Shaping a nanobody against a GIY-YIG nuclease

A glutamate stood out in the modelled binding site, its charged side chain projecting from the same strand as an exposed valine, with a hydrophobic patch just beyond. This surface belonged to the target, a GIY-YIG nuclease family protein from Heimdallarchaeum. Nothing described here was measured: every structure and every effect on binding was predicted by computation.

The target had this sequence: MLFLPIISFSQGLKGSYLLFIQLNKRITINLSKKHFSLEEACYIYVGSAFGAGGLKSRVSHHLLKEKTQRWHIDFLTTSPYSEIVGVVYFIDQKVECYLGKLFSSFSSLEPVFGFGNSDCKANCDSHLYKIVKSK

The starting binder was this nanobody (VHH): QVQLVESGGGLVQAGGSLRLSCAASGSISSFNFVGWYRQAPGKQREVVATSTNLQPPNYADSVKGRFTISRDNDKNTVDLQMNNLKPEDTADYYCRAKRILPSLSVDDYWGQGTQVTVSS

The predicted pose of the binder on its target:
């Protein structure tokens, strides 16, 4: 069973996280230098929250449907066709880039190349992965 | 392993109401995502209403304000209340349930469907 977001987190808990996102209809995200075509599927987004607001602030932001769109993921989570179906937390662990590199090796996961990885020091291919059928 | 069984479909006049139920053989509370989908003859299956534990329910534009999805933990069902029905709501209605496993894979179950016919 996946760990659901807990709004009762004390402020300041930090770590990495996975968002599981169901997209119920194909969408296109057009940005000035990038575009992403996302098919109907379940996706895994990899993120971290080591800033002042921590995990509580970051995940709460992802749950909002009405917000200023700052990151690539905001354009997905604000889509009327998307729903967050689960969150997994890695408390006090800086594993965002490690998980991104690890996930690129899974045949059951397909990277959305160039999504959300501009701050990744490990130069991973993506922070968003489509879940596909595995053998 | 898990079976989903829809009920409550039938023939109704335009403007009428129906309540669909989806019974699960396992606990409905184990699913992160539940939803109702529909498919009219010759058309692609489309999302009608979905619900998670994390956000308010989501509805297709064509059914907003008329349809309500809910979970009934006592009856172990996912229900769809359909009000002010229109002929264009005529379709087979399918229940769907998904859960995310610790292995990061997804269980994805569909029901067999229940027919709704809205006559003018």
């Amino acid at each position: 069973m996946l760990f659901l977001p807990i709004i009762s987190f004390s402020q300041g808990l930090k770590g990495s996280y996975l968002l599981f996102i169901q997209l119920n209809k194909r969408i296109t995200i057009n940005l000035s230098k990038k575009h992403f075509s996302l098919e109907e599927a379940c996706y895994i987004y990899v993120g971290s929250a080591f800033g002042a607001g921590g995990l509580k602030s970051r995940v709460s932001h992802h749950l909002l449907k009405e917000k200023t769109q700052r990151w690539h993921i905001d354009f997905l989570t604000t889509s009327p066709y998307s729903e967050i179906v689960g969150v997994v937390y890695f408390i006090d662990q800086k594993v965002e880039c490690y998980l991104g590199k690890l996930f690129s090796s899974f045949s059951s996961l397909e990277p959305v190349f160039g999504f959300g990885n501009s701050d990744c020091k490990a130069n991973c291919d993506s922070h968003l992965y489509k879940i596909v059928k595995s053998k | 392993q898990v079976q989903l069984v829809e009920s409550g479909g039938g023939l109704v006049q335009a403007g009428g109401s129906l309540r669909l139920s989806c019974a699960a053989s396992g606990s409905i509370s184990s699913f992160n995502f539940v939803g109702w989908y529909r498919q009219a003859p010759g058309k692609q299956r489309e999302v009608v209403a979905t619900s998670t534990n994390l956000q308010p329910p989501n509805y297709a534009d064509s059914v907003k304000g008329r349809f309500t999805i809910s979970r009934d933990n006592d009856k172990n069902t996912v229900d769809l209340q359909m009000n002010n029905l229109k002929p264009e709501d005529t379709a087979d209605y399918y229940c769907r349930a998904k859960r995310i496993l610790p292995s990061l894979s997804v269980d994805d179950y569909w029901g067999q469907g229940t027919q709704v016919t809205v006559s003018s």

Residues are numbered sequentially along each chain, without an antibody numbering scheme. The glutamate and valine were E83 and V85 of the target, and the patch included its F20, F103 and I131. The binder's CDR1 loop lay over target Q22 and V85, CDR2 followed the strand from E83 to G86, and CDR3 reached the patch. Each step introduced mutations into the best design so far.

The first step was T52K in CDR2, where the threonine rested against target E83 and V85. The mutation amounted to a large downgrade to predicted binding, and the starting design was kept. The variant could not be placed reliably on the target, so no contacts were available to explain the result. A long, charged lysine may have been hard to fit into a threonine's space in this design.

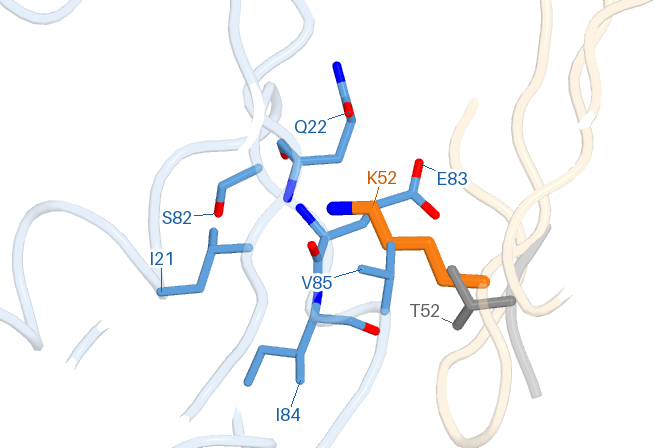
T52K is shown laid onto the earlier design's pose near target E83, I84 and V85, with the old side chain gray, the new one orange and target residues blue. Here and below, any dashes link polar atoms that lie close in one sampled model; a bond that most other predictions lack is treated as absent in the text.

The second step, I100V, shortened a CDR3 isoleucine that lay against target F20 and V85. In comparison to the best design so far, this binder showed a loss of predicted affinity and was set aside. Its position on the target was uncertain. Valine keeps the branched shape of isoleucine but has one carbon fewer, so it plausibly filled the hydrophobic space less well.

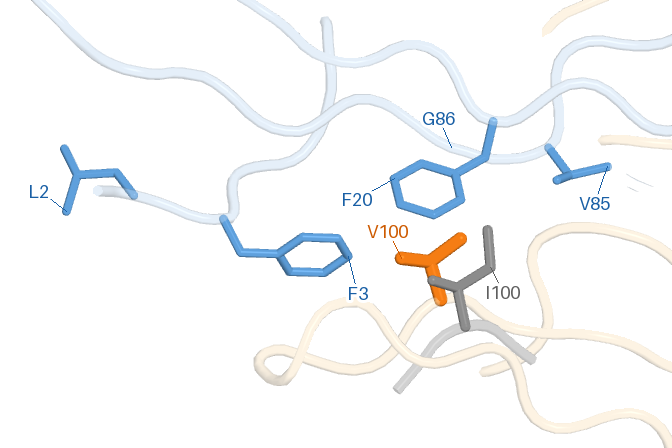
I100V is shown with target F3, F20, V85 and G86.

The third step was S51R+T52D+L104F. In CDR2, S51 grazed target E83 and T52 met E83 and V85, while L104 in CDR3 sat against target F20 and F103. With these mutations engineered in, the binder was predicted to be a far looser partner, and they were dropped. No dependable binding arrangement emerged. Aspartate might have repelled E83, or phenylalanine might have crowded the patch, but the effects could not be separated.

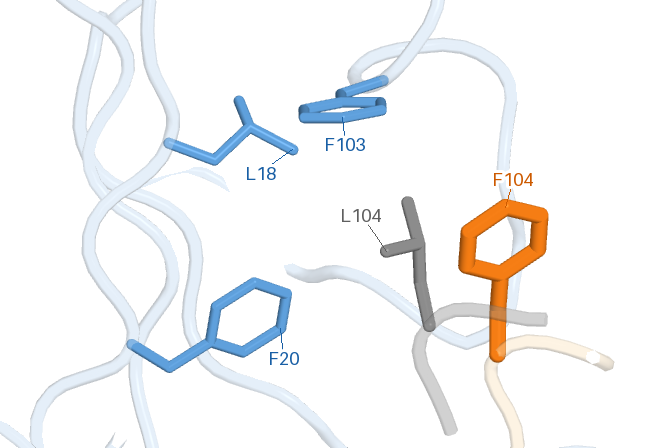
L104F is shown laid onto the earlier design's pose beside target L18, F20 and F103.

The fourth step, N32L, replaced a CDR1 asparagine that leaned on target V85. It was a downgrade to computed binding, and the starting design remained the best so far. Leucine might seem a natural neighbor for valine, but the modelled complex was too uncertain to show why it fared worse.

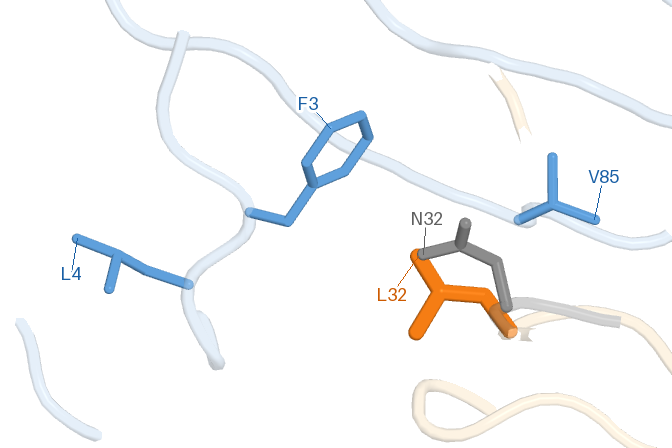
N32L is shown near target F3, L4 and V85.

The fifth step was F33W, also in CDR1, where the phenylalanine covered target Q22 and V85. Compared with the best design so far, the binder carrying F33W showed a gain in predicted affinity, and the mutation was carried forward. Tryptophan preserved that packing and added a hydrogen bond to target E83. Elsewhere, binder Y37 lost its hydrogen bond to target N24, and binder N58 eased away from E83. The likely advantage was the indole ring, which offers both a broad aromatic face and an NH that can donate to a carboxylate.

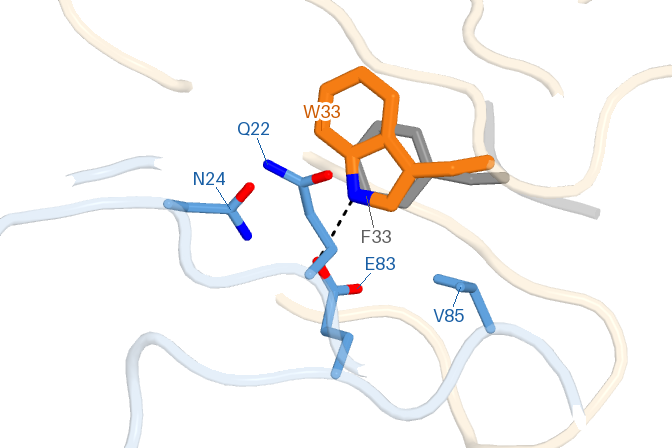
F33W is shown with target Q22, N24, E83 and V85.

The sixth step was N32V+L101Q+P102L. Binder N32 touched target V85, while in CDR3 L101 had no lasting contact and P102 only brushed target M1. With this set built in, the binder was expected to be an essentially unchanged partner, so the F33W design was retained. V32 still met V85, Q101 skimmed M1, and the new leucine settled against M1. Binder W33 also reached target N24. The extra packing apparently counted for little, perhaps because a chain terminus such as M1 is often mobile.

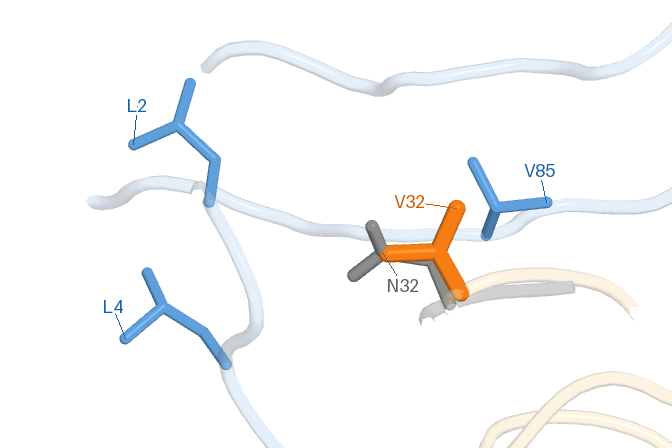
N32V is shown with target L2, L4 and V85.

The seventh step, W33L+P56A, changed the tryptophan that covered target Q22 and V85 and bonded to E83, together with a CDR2 proline that made no steady contact. The pair was a downgrade to predicted binding and was not kept. L33 still lay against Q22 and V85, but its side chain could not donate a hydrogen bond to E83. Binder N32 gained a hydrogen bond to the V85 backbone, and framework Y37 and V47 returned to target N24, while binder Q55 lost its packing against target I84. The result fitted the idea that the indole NH mattered, although the change at position 33 was not tested alone.

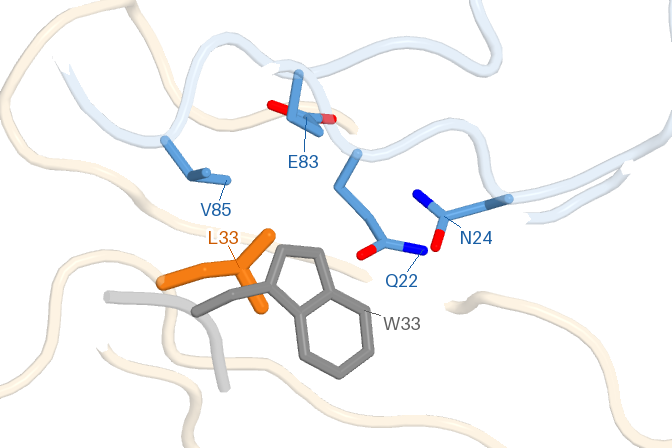
W33L is shown with target Q22, N24, E83 and V85.

The eighth step was K98L in CDR3, where the lysine both lay along target Q22 and formed a hydrogen bond with it. Relative to the best design so far, the variant showed a gain in modelled affinity, and K98L joined F33W. Leucine kept the packing against Q22 without the hydrogen bond. Binder T52 also lost a hydrogen bond to the backbone of target I84, and binder Q55 no longer pressed against that residue. A surface hydrogen bond competes with water and may be worth little, so a nonpolar side chain probably covered this spot at lower cost than a partly buried charge.

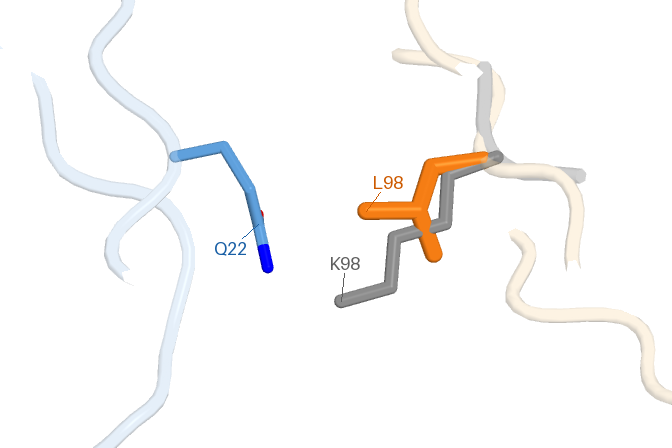
K98L is shown beside target Q22.

The ninth step was T52K+N53R+R99K. Binder T52 now rested only on target E83, and neither N53 in CDR2 nor R99 in CDR3 had a regular partner on the target. Once these mutations were introduced, the binder was predicted to be a much looser partner, and they were discarded. K52 formed a salt bridge with E83, but the binder shifted. Its T50, I100 and L104 gained packing against target E83, G86 and L18, respectively. Its L54 left target V85, L104 left target I44, and R96 lost a salt bridge to target E40. The rearrangement may have cost more than the new charge pair returned.

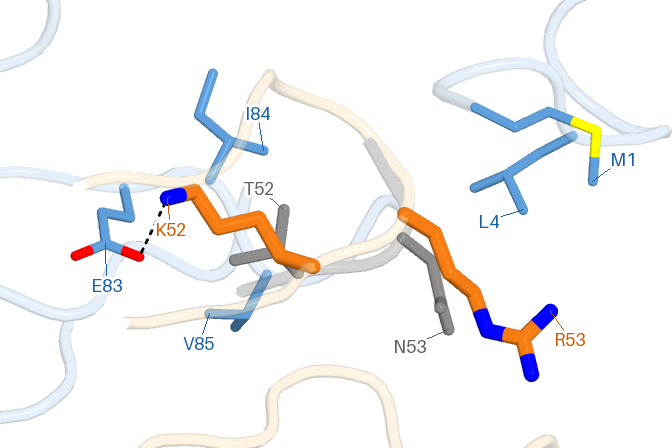
T52K and N53R are shown with target M1, L4, E83, I84 and V85.

The tenth step, I28V+T52K+R99K, again replaced the threonine beside target E83, this time with I28 in CDR1 and R99, both lacking steady target contact. It proved a large downgrade to predicted binding and was also rejected. The salt bridge from K52 to E83 reappeared, binder T50 moved against E83, and binder Y37 and V47 engaged target N24. However, binder L54 lost its hold on target I84, V85 and G86, and this uncovering of the strand was a plausible cause.

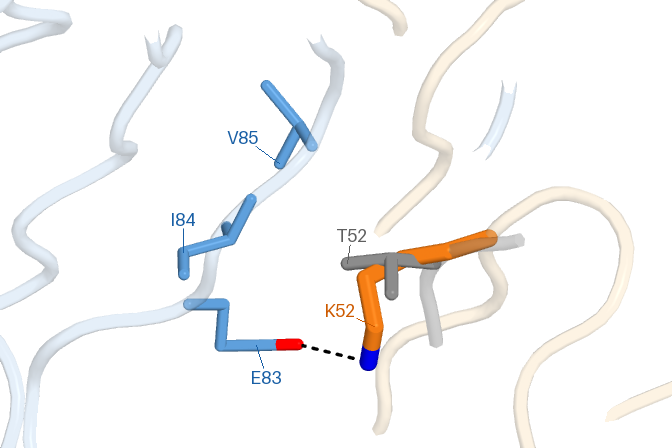
T52K is shown with target E83, I84 and V85.

The eleventh step was T52K+N53R, changing only the threonine against target E83 and its noncontacting neighbor. In comparison to the best design so far, this binder showed a loss of computed affinity, though a smaller one than in the ninth step, and it was not adopted. K52 again paired with E83. Binder T50, Q55 and L98 gained packing against target E83, I84 and V85, respectively, but binder L54 withdrew from I84 and V85, and the bridge from binder R96 to target E40 broke. Those losses may have outweighed the gains. Since the ninth step differed only by R99K, that mutation appeared to have deepened the loss there.

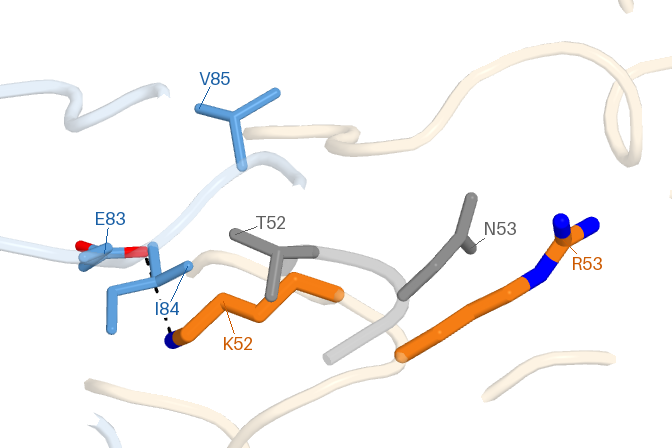
T52K and N53R are shown beside target E83, I84 and V85.

The twelfth step was I28V+T52K+N53R. Of the residues replaced, only T52 steadily touched the target, at E83. With this combination engineered in, the binder was predicted to be a tighter partner, and all three mutations were carried forward with F33W and K98L. K52 made its salt bridge, and binder T50, Q55 and I100 gained packing against target E83, I84 and G86, respectively. Binder L54 still gave up I84 and V85, and binder N58 lost its hydrogen bond to the backbone of target P80. Only I28V distinguished this variant from the preceding one, so it made the difference in this setting. V28 had no steady target contact, and the contacts did not explain the reversal. An indirect effect on the shape of CDR1 was one possibility.

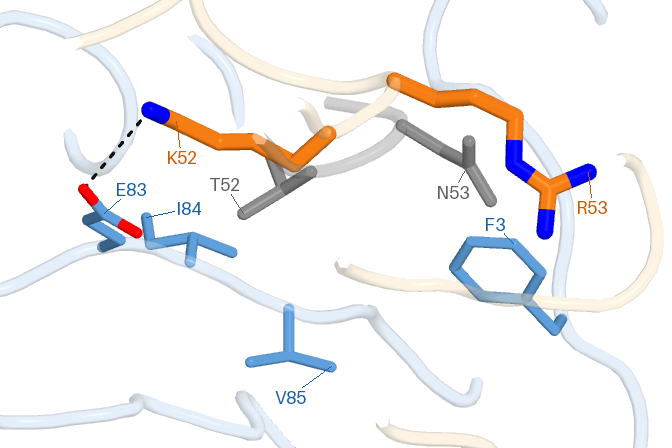
T52K and N53R are shown with target F3, E83, I84 and V85.

The thirteenth step was N32S+D108N. By then binder N32 touched target F3 and V85, and D108 in CDR3 lay against target K133 in a salt bridge. The pair was a downgrade to modelled binding and was left behind. S32 stayed on V85 and bonded to its backbone but no longer reached F3, while N108 lost steady contact with the target. Binder L104 came off target F20, and binder R96 no longer sat near the like charge of K133. Removing the salt bridge was a likely cost, although the smaller serine could have contributed.

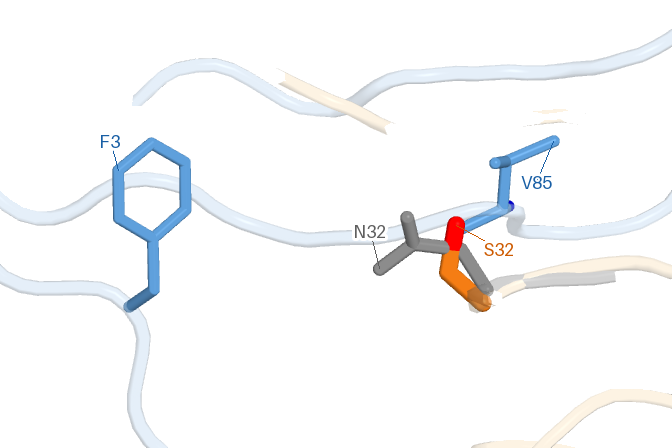
N32S is shown with target F3 and V85.

The fourteenth step, I100R, replaced the isoleucine nestled against target F20, V85 and G86. Compared with the best design so far, the variant showed a large loss of predicted affinity and was dropped. The binder docked differently, with R100 lying against target L102 and F106 and forming hydrogen bonds to target S105. The original hydrophobic site probably could not accommodate a long, charged side chain.

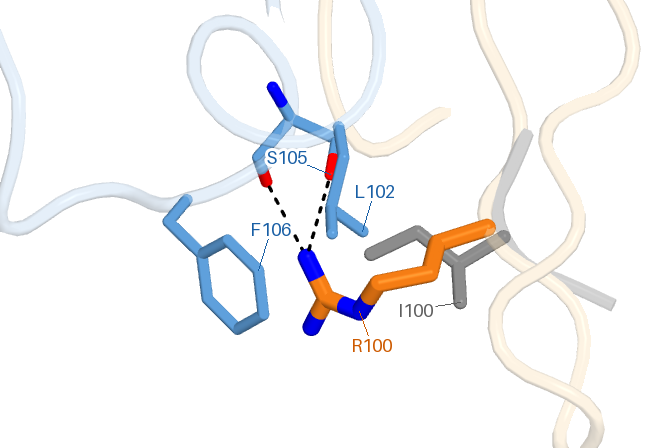
I100R is shown near target L102, S105 and F106, with the old binder laid onto the new pose.

The fifteenth step was P56A+R99K, at CDR2 and CDR3 positions without steady target contacts. With both introduced, the binder was expected to be a tighter partner, and they were kept. Neither new residue engaged the target, but binder N58 gained a hydrogen bond to target E83, while binder W33 lost packing against E83 and kept its hydrogen bond. Removing the proline may have let CDR2 settle differently, though neither mutation was isolated. Both had appeared in weaker-ranked variants, which suggested that their value depended on the surrounding sequence.

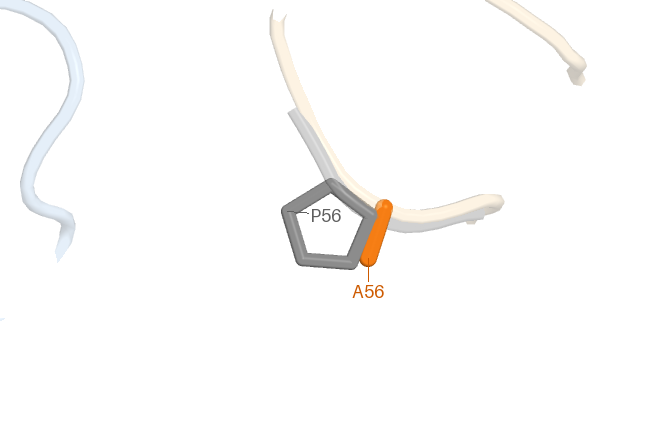
P56A is shown with no target residue close enough to be drawn.

The best design overall carried I28V+F33W+T52K+N53R+P56A+K98L+R99K. It was predicted to bind far better than the starting nanobody, and its interface was modelled with confidence.

Its sequence was: QVQLVESGGGLVQAGGSLRLSCAASGSVSSFNWVGWYRQAPGKQREVVATSKRLQAPNYADSVKGRFTISRDNDKNTVDLQMNNLKPEDTADYYCRALKILPSLSVDDYWGQGTQVTVSS

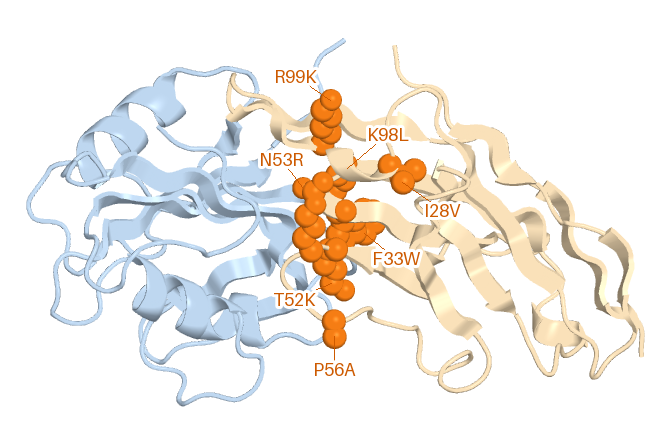
The whole final complex is shown with the target pale blue, the binder pale orange and the side chains that differ from the start as orange spheres.

The predictions favored a binder that surrounded target E83 with hydrogen bond donors and covered the neighboring surface with nonpolar side chains. Tryptophan at binder position 33 did both jobs, while T50, K52 and N58 completed the polar contacts to E83, and Q55 bonded to the backbone of target L63 and I84. Leucine was preferred to lysine at position 98, over target Q22. Binder I100, L104 and V106 covered the hydrophobic patch around target F20, and the acidic D108 paired with target K133. At position 32, no variant improved on asparagine.

The predictions argued against shortening or charging binder I100 and against leucine at position 32, and they disfavored combinations that removed the indole at 33 or the acid at 108. Lysine at 52 was favored only in company with both I28V and N53R, so a salt bridge to target E83 was not enough by itself and seemed to need loops that could accommodate it.